The target was ribosomal-protein-serine acetyltransferase.

Target sequence: MNLTTERCIIRSFAEDDWQDVYAYTSDPEVMKYIPEGVFSKENAQEFVKNNRLKTAKNFAVLLKEDQICIGHIVFHSYFGEHTYEIGWVFNPAYQNKGYASEAAYAVLHHGFHTLNLHRIIATCQPENVPSWRVMEKMGMRREGYFKKCIPQGNEWWDEFYYAILQEEWFVKRA

Starting minibinder sequence: GKKGRINLEALKPRERHFVARGQRIVARALEEAGATEEQIDAFLERVLDNTSTYDEVVELLNDIMVRLANGEDLDFILNLLN

A model of the two together, with the target as the first chain:
């Protein structure tokens, strides 16, 4: 995947991206709602290495101006035919500036127009208000609220489940 | 003796989270197709008993979702792993 937006490039990871990735994935607040938790340097290097393979599920989001990796998009096949999951994690220095929405929109466009996907889903905890606001801004609909459905250490996480269909995407853009 | 049952606690955190979510989606689909809670619980245990890796669990859960979407017989689906 190699996409260009107004301000960003979304591409496969390069080996040297791991340092920028580490900068935000080592932050507990960034990773608060992420099952993997906080990354070590070794975790960031392995993450980038694994996502340079043909089976990559994560893609770098770079600023065009600086070529800095400011976050990443999760984008991979999901349960059911022609269905993908989308997600994102962004460096705090680049949050609340529309980058997540801009990148997510480009990936949804790619999924529906180029990959001809039927359906794209996204999930988050209800407490992750910025995340599901982006989902709703993209035109995704909340299809589920799963209470205490995911074990995480000594806790049970809730989950909002959002989706958008190809036909909904095209109608909204007609 | 059983063949290798997947050890969910040995999966990476993200993999375990994804499997748990997939199990709940399949459970809801089975319930909507008419399965009882007991049938669903037993079936999901058989999924674990018949898989050894993360990729195997994901592929099997996806196959069940495809079969349900295609309108295959519920009793046939519930007995696939017996």
């Amino acid at each position: 995947m190699n996409l260009t937006t107004e301000r960003c490039i979304i591409r496969s990871f390069a080996e040297d991206d791991w340092q920028d990735v580490y900068a935000y994935t080592s932050d507990p607040e960034v990773m608060k709602y992420i099952p993997e938790g906080v990354f070590s340097k070794e975790n960031a290097q392995e993450f980038v290495k694994n996502n340079r393979l043909k089976t990559a599920k994560n893609f770098a989001v770079l600023l065009k101006e600086d070529q800095i990796c400011i976050g990443h998009i999760v984008f991979h096949s999901y349960f059911g035919e022609h269905t993908y999951e989308i997600g994102w994690v962004f460096n705090p220095a680049y949050q609340n500036k529309g980058y997540a929405s801009e990148a997510a929109y480009a990936v949804l466009h790619h999924g529906f127009h180029t990959l001809n996907l039927h359906r794209i889903i996204a999930t988050c905890q209800p407490e992750n208000v910025p995340s599901w606001r982006v989902m709703e801004k993209m035109g995704m609909r909340r299809e589920g609220y799963f209470k205490k459905c995911i074990p995480q250490g000594n806790e049970w996480w809730d989950e909002f489940y959002y989706a958008i269909l190809q036909e909904e995407w095209f109608v909204k853009r007609a | 003796g059983k063949k290798g049952r997947i050890n969910l606690e040995a999966l990476k955190p993200r993999e375990r989270h994804f499997v748990a979510r997939g199990q709940r989606i399949v459970a809801r689909a089975l319930e909507e197709a008419g399965a009882t809670e007991e049938q669903i619980d037993a079936f999901l245990e058989r999924v674990l008993d018949n898989t050894s890796t993360y990729d195997e669990v994901v592929e099997l859960l996806n196959d069940i979702m495809v079969r349900l979407a295609n309108g295959e017989d519920l009793d046939f689906i519930l007995n696939l792993l017996n």

All structures and binding outcomes described here were computed, and none has been checked by experiment.

In round 1, the Arg21→Lys variant of the binder was predicted to engage the target far more strongly than the starting design did. Arg21, in the binder's first helix, had formed salt bridges with target Glu85 and Glu159 and a hydrogen bond to Thr123. Lysine kept these polar links and also lay against target Tyr78 and Ile150. Its compact charged tip may have suited this acidic site better than the broad guanidinium group of arginine. The variant became the parent sequence, the best design so far and the base for further mutations.

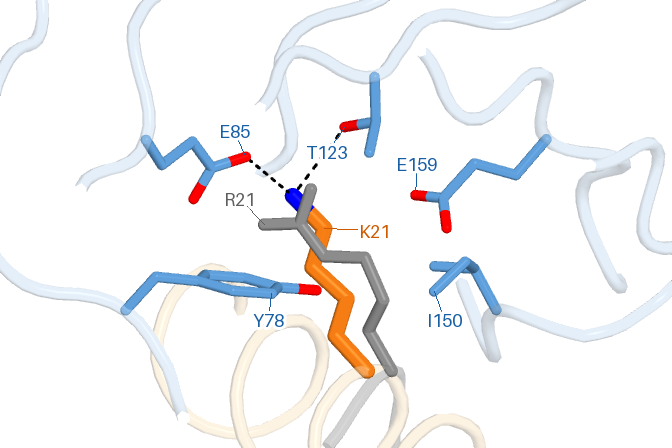
Arg21→Lys, with the old side chain in gray, the new one in orange, and target Tyr78, Glu85, Thr123, Ile150 and Glu159 in blue. Here and below, any dashes link polar atoms that lie close in one sampled model; some don't hold up in repeat predictions, and the text doesn't count them.

Round 2 made the mutation Arg24→Glu, and the computed outcome for binding was a steep decline. In the parent sequence, this first-helix arginine rested on target Phe146 and paired with Glu159. The variant could not be placed reliably on the target, plausibly because the new carboxylate would repel that of Glu159. The mutation was dropped.

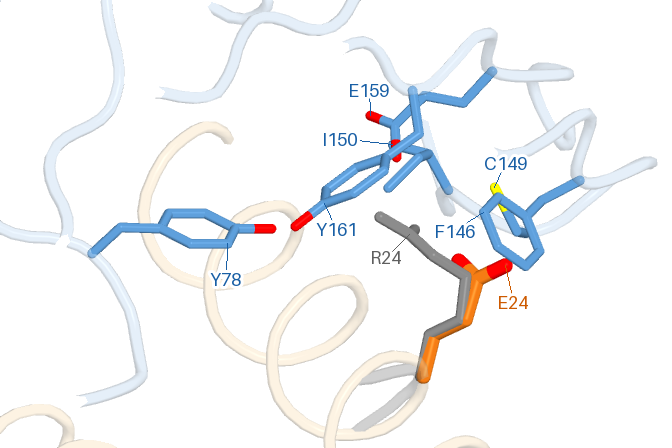
Arg24→Glu laid onto the parent's pose, with target Phe146, Cys149 and Glu159.

Introducing Phe18→Val/Asn70→Val in round 3 greatly lowered the binder's predicted affinity. Phe18, on the first helix, had spanned target His76, Tyr78 and Phe79, whereas the smaller valine reached only Phe79. Asn70, on the third helix, had only grazed target Glu81, and Val70 made no lasting contact. Elsewhere, binder Met65 met target Phe79, and binder Arg16 lost its packing against Pro151. Removal of the aromatic ring seemed the likelier cause, although the mutations were not tested separately. Neither was kept.

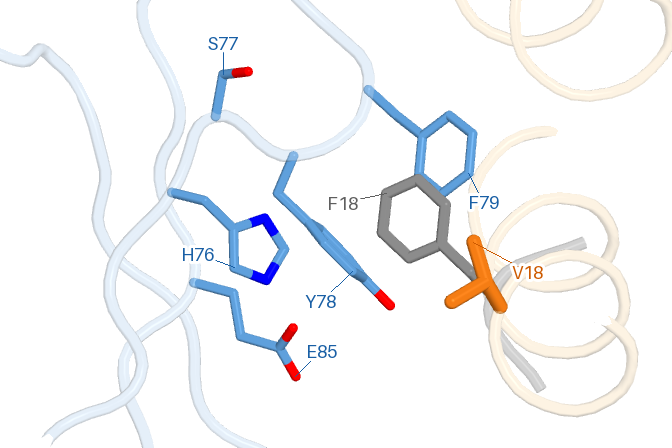
Phe18→Val, with target His76, Tyr78 and Phe79.

In round 4, Leu61→Val appeared detrimental to modelled binding. Both side chains, projecting from the binder's third helix, touched target Phe79, so the contacts alone did not explain the loss. The shorter valine may have covered the ring less fully, and its beta-branched shape is generally less suited to a helix. Leu61 stayed.

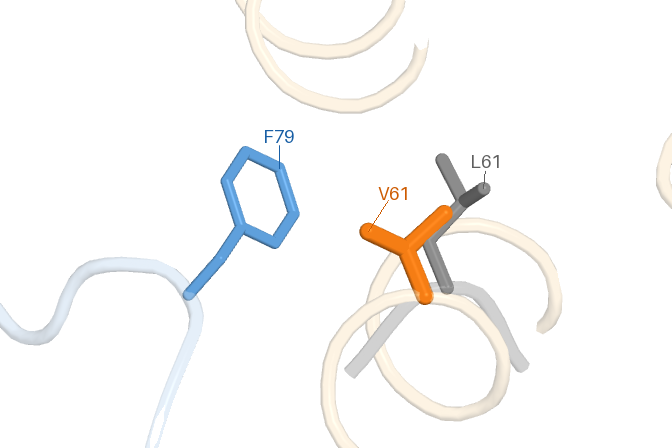
Leu61→Val, with target Phe79.

Lys21→Tyr, in round 5, was predicted to render the binder far less potent at binding than the parent sequence. No dependable bound arrangement emerged. Tyrosine is bulky and uncharged, so it probably fitted poorly where lysine had paired with target Glu85 and Glu159. Lys21 was retained.

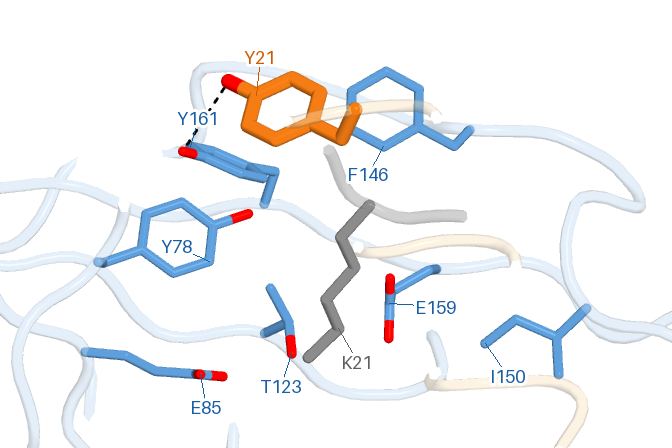
Lys21→Tyr, with target Tyr78, Glu85, Thr123 and Glu159.

The Pro13→Asp variant of round 6 engaged the target far less strongly in the predictions than the parent sequence did. Pro13, near the start of the binder's first helix, had sat against target Pro35. With aspartate there, the binder's position became uncertain. A negative charge near target Glu36 was a plausible cause, and the variant was set aside.

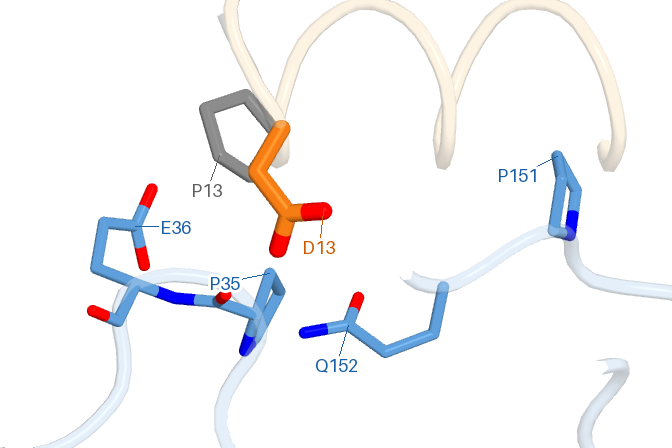
Pro13→Asp laid onto the parent's pose, with target Pro35, Glu36, Pro151 and Gln152.

Round 7 made the mutation Pro13→Val, and the predicted outcome for binding was essentially no change. Valine preserved the contact with target Pro35 and also touched Glu36, suggesting that another small nonpolar side chain could stand in for the proline ring. With no clear gain, the parent sequence kept Pro13.

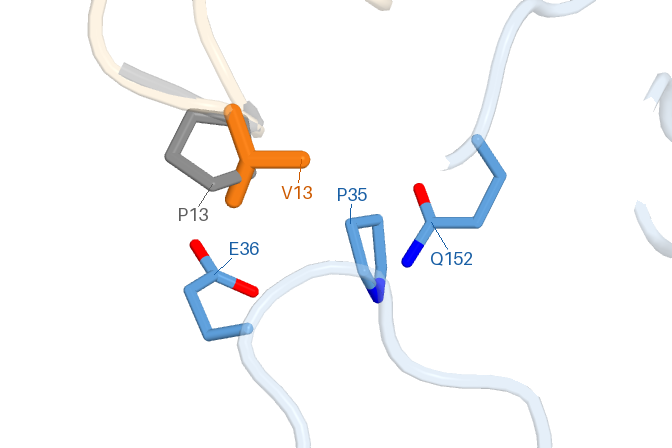
Pro13→Val, with target Pro35, Glu36 and Gln152.

Introducing Lys21→Gln/Leu61→Met in round 8 sharply lowered computed affinity. The complex was too uncertain for new contacts to be read. Glutamine removed the charge that had faced target Glu85 and Glu159, while methionine replaced the leucine beside target Phe79 with a more flexible chain. The lost charge was a reasonable suspect, but the effects could not be separated, and both mutations were discarded.

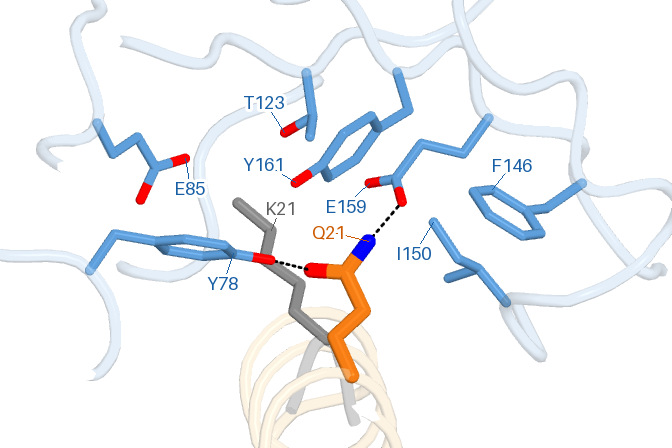
Lys21→Gln, with target Tyr78, Glu85, Thr123 and Glu159.

In round 9, Lys21→Arg/Arg28→Glu appeared highly detrimental to predicted binding. The variant had no well-defined placement on the target. Restoring Arg21 undid the large gain of round 1, which could by itself account for a large loss. Binder Arg28, on the first helix, had donated a hydrogen bond to the backbone of target Glu143, something a charged glutamate side chain cannot do, but any added cost remained unknown. The parent sequence stood.

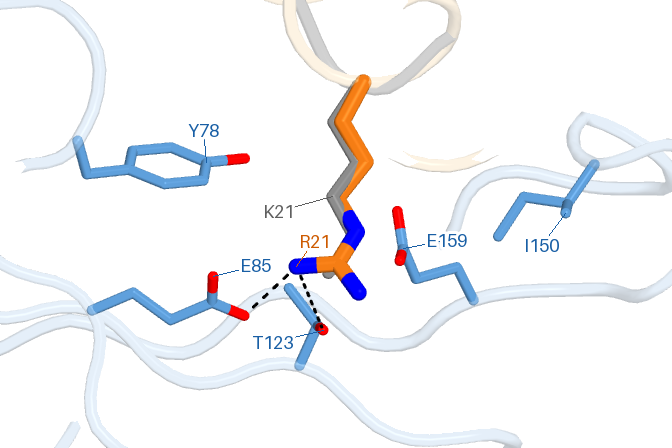
Lys21→Arg, with target Tyr78, Glu85, Thr123, Ile150 and Glu159.

Pro13→Ser, in round 10, was predicted to make the binder less potent at binding than the parent sequence. Serine still touched target Pro35, but binder Arg16 no longer lay against target Pro151. Taken with the aspartate and valine variants, this suggested that position 13 preferred a nonpolar surface to a polar or acidic one. Serine was not adopted.

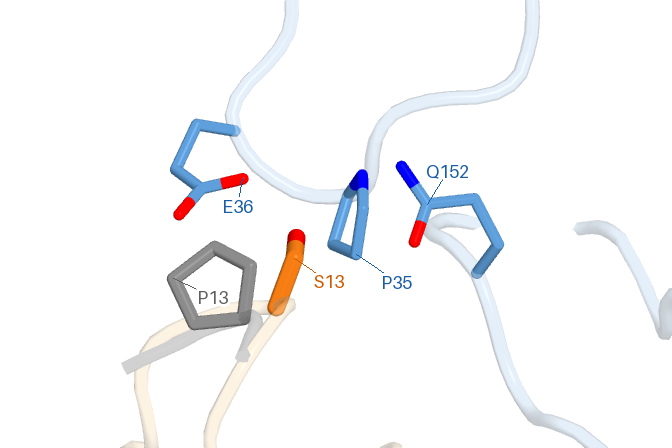
Pro13→Ser, with target Pro35, Glu36 and Gln152.

In round 11, the Arg14→Leu/Phe18→Lys variant was modelled as engaging the target much less strongly than the parent sequence did. Binder Arg14, in the first helix, had lain along target Pro35 and Glu36 and formed a salt bridge with the latter. Leucine could not supply that charge, and lysine at position 18 put a charged chain in place of the ring that had met target His76, Tyr78 and Phe79. Either mutation could explain why no convincing complex emerged, and neither went forward.

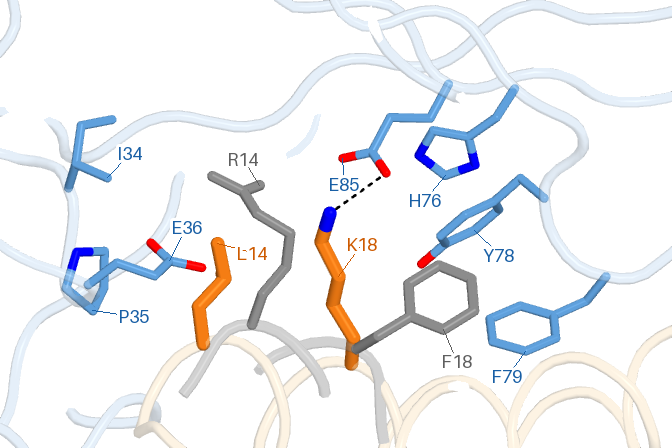
Arg14→Leu/Phe18→Lys, with target Pro35, Glu36, His76, Tyr78 and Phe79.

Introducing Arg24→Ile in round 12 raised the binder's predicted affinity. Isoleucine gave up the salt bridge to target Glu159 but nestled against Cys149 as well as Phe146, and neighboring binder Ile25 gained contact with target Phe79. Meanwhile, binder His17 lost its hydrogen bonds to target Gln152 and the Pro151 backbone, along with its packing against Trp157. The added nonpolar contact apparently outweighed these losses. Because the salt bridge proved dispensable, the decline with Glu24 probably owed more to the introduced negative charge. This variant became the parent sequence.

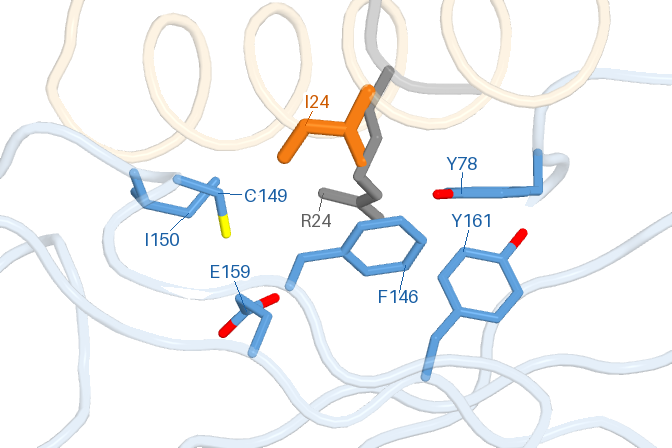
Arg24→Ile, with target Phe146, Cys149 and Glu159.

Round 13 brought Phe18→Pro/Arg28→Lys, and the computed outcome for binding was a large decline. No bound orientation could be trusted. Proline removed the ring facing target His76, Tyr78 and Phe79 and may also have distorted the first helix. Lysine might not have reproduced the contacts of binder Arg28 with target Phe146 and the Glu143 backbone. The share of each was unresolved, and both were dropped.

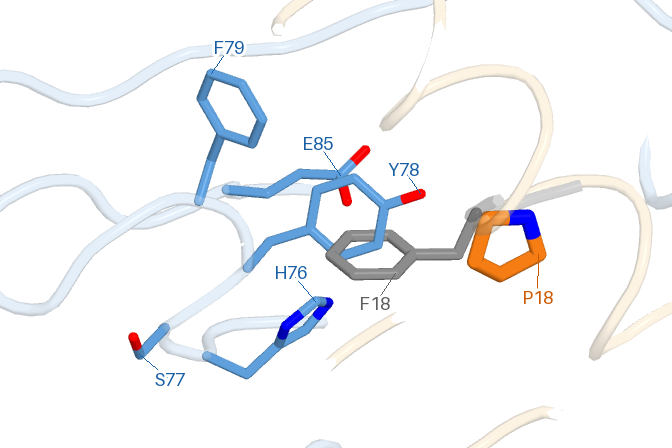
Phe18→Pro, with target His76, Tyr78 and Phe79.

In round 14, Phe18→Gln appeared strongly detrimental to predicted binding. Glutamine formed a hydrogen bond to target Glu85 but lost the packing against His76, Tyr78 and Phe79. This mutation isolated position 18, and it suggested that a new polar link was a poor exchange for a broad ring among aromatic neighbors. Phe18 remained.

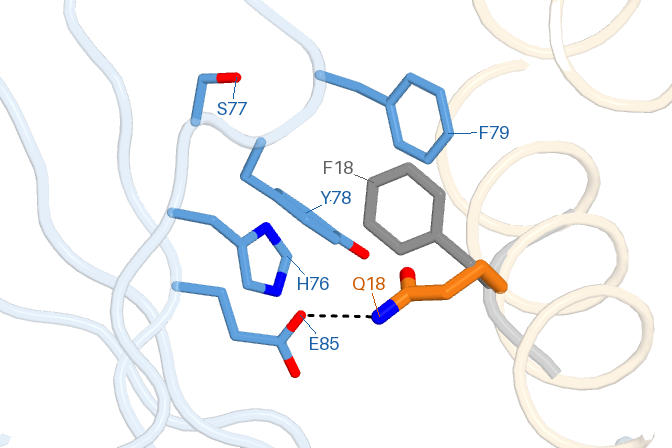
Phe18→Gln, with target His76, Tyr78, Phe79 and Glu85.

Arg16→Gln/Asn70→Arg, in round 15, was predicted to render the binder more potent at binding than the parent sequence. On the first helix, Gln16 only brushed target Pro151, as Arg16 had in the parent. On the third, Arg70 formed a salt bridge with target Glu81, where asparagine had lacked a steady partner. Binder His17 also regained its hydrogen bonds to target Gln152 and the Pro151 backbone, and its contact with Trp157. The new charge pair offered a natural explanation, but neither mutation was tested alone. Both were kept.

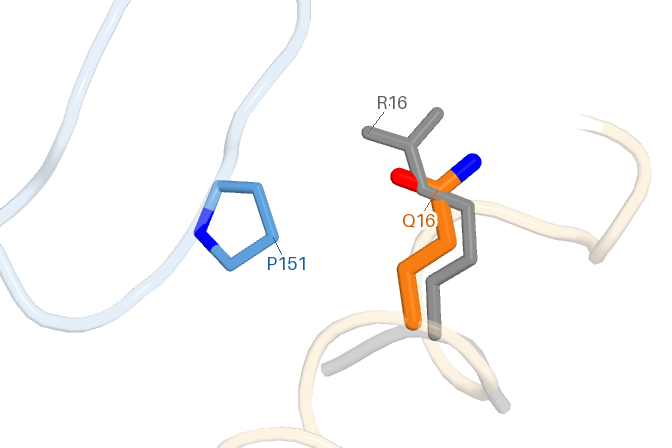
Arg16→Gln, with target Pro151.

The best design of the series thus carried Arg16→Gln/Arg21→Lys/Arg24→Ile/Asn70→Arg. It ranked far above the starting design in predicted binding, and its interface was modelled with confidence.

Final sequence: GKKGRINLEALKPREQHFVAKGQIIVARALEEAGATEEQIDAFLERVLDNTSTYDEVVELLNDIMVRLARGEDLDFILNLLN

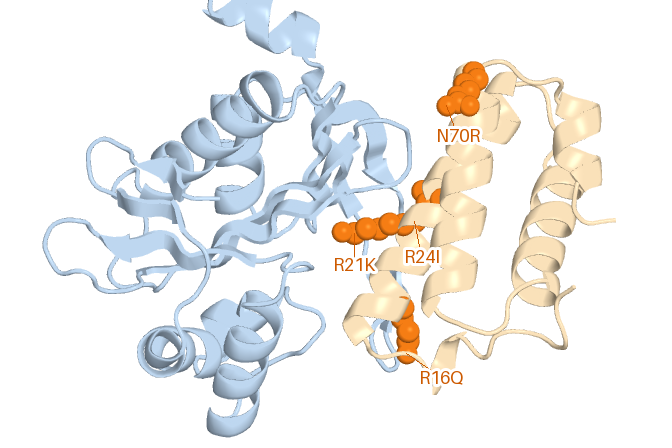
The whole final complex, with the target in pale blue, the binder in pale orange and the side chains that differ from the start as orange spheres.

Against this target, the predictions favored a binder whose first helix combined a well-placed positive charge with nonpolar packing. The clearest preferences were for lysine at position 21, near target Glu85, Thr123 and Glu159, and phenylalanine at position 18, against target His76, Tyr78 and Phe79. Position 24 did best with a hydrophobic isoleucine beside target Phe146 and Cys149, and position 13 with proline or valine beside target Pro35. Binder Arg14, His17, Ala20, Ile25 and Arg28 completed this face, though none was varied alone. On the third helix, leucine was preferred to valine at position 61, where it joined binder Val58 and Asn62 around target Phe79, and the best design offered Arg70 to target Glu81.

The predictions disfavored acidic residues at binder positions 13 and 24, both near target glutamates, as well as serine at 13 and tyrosine or even arginine at 21. Every variant that gave up Phe18 or Lys21 was predicted to bind far more weakly than its parent sequence.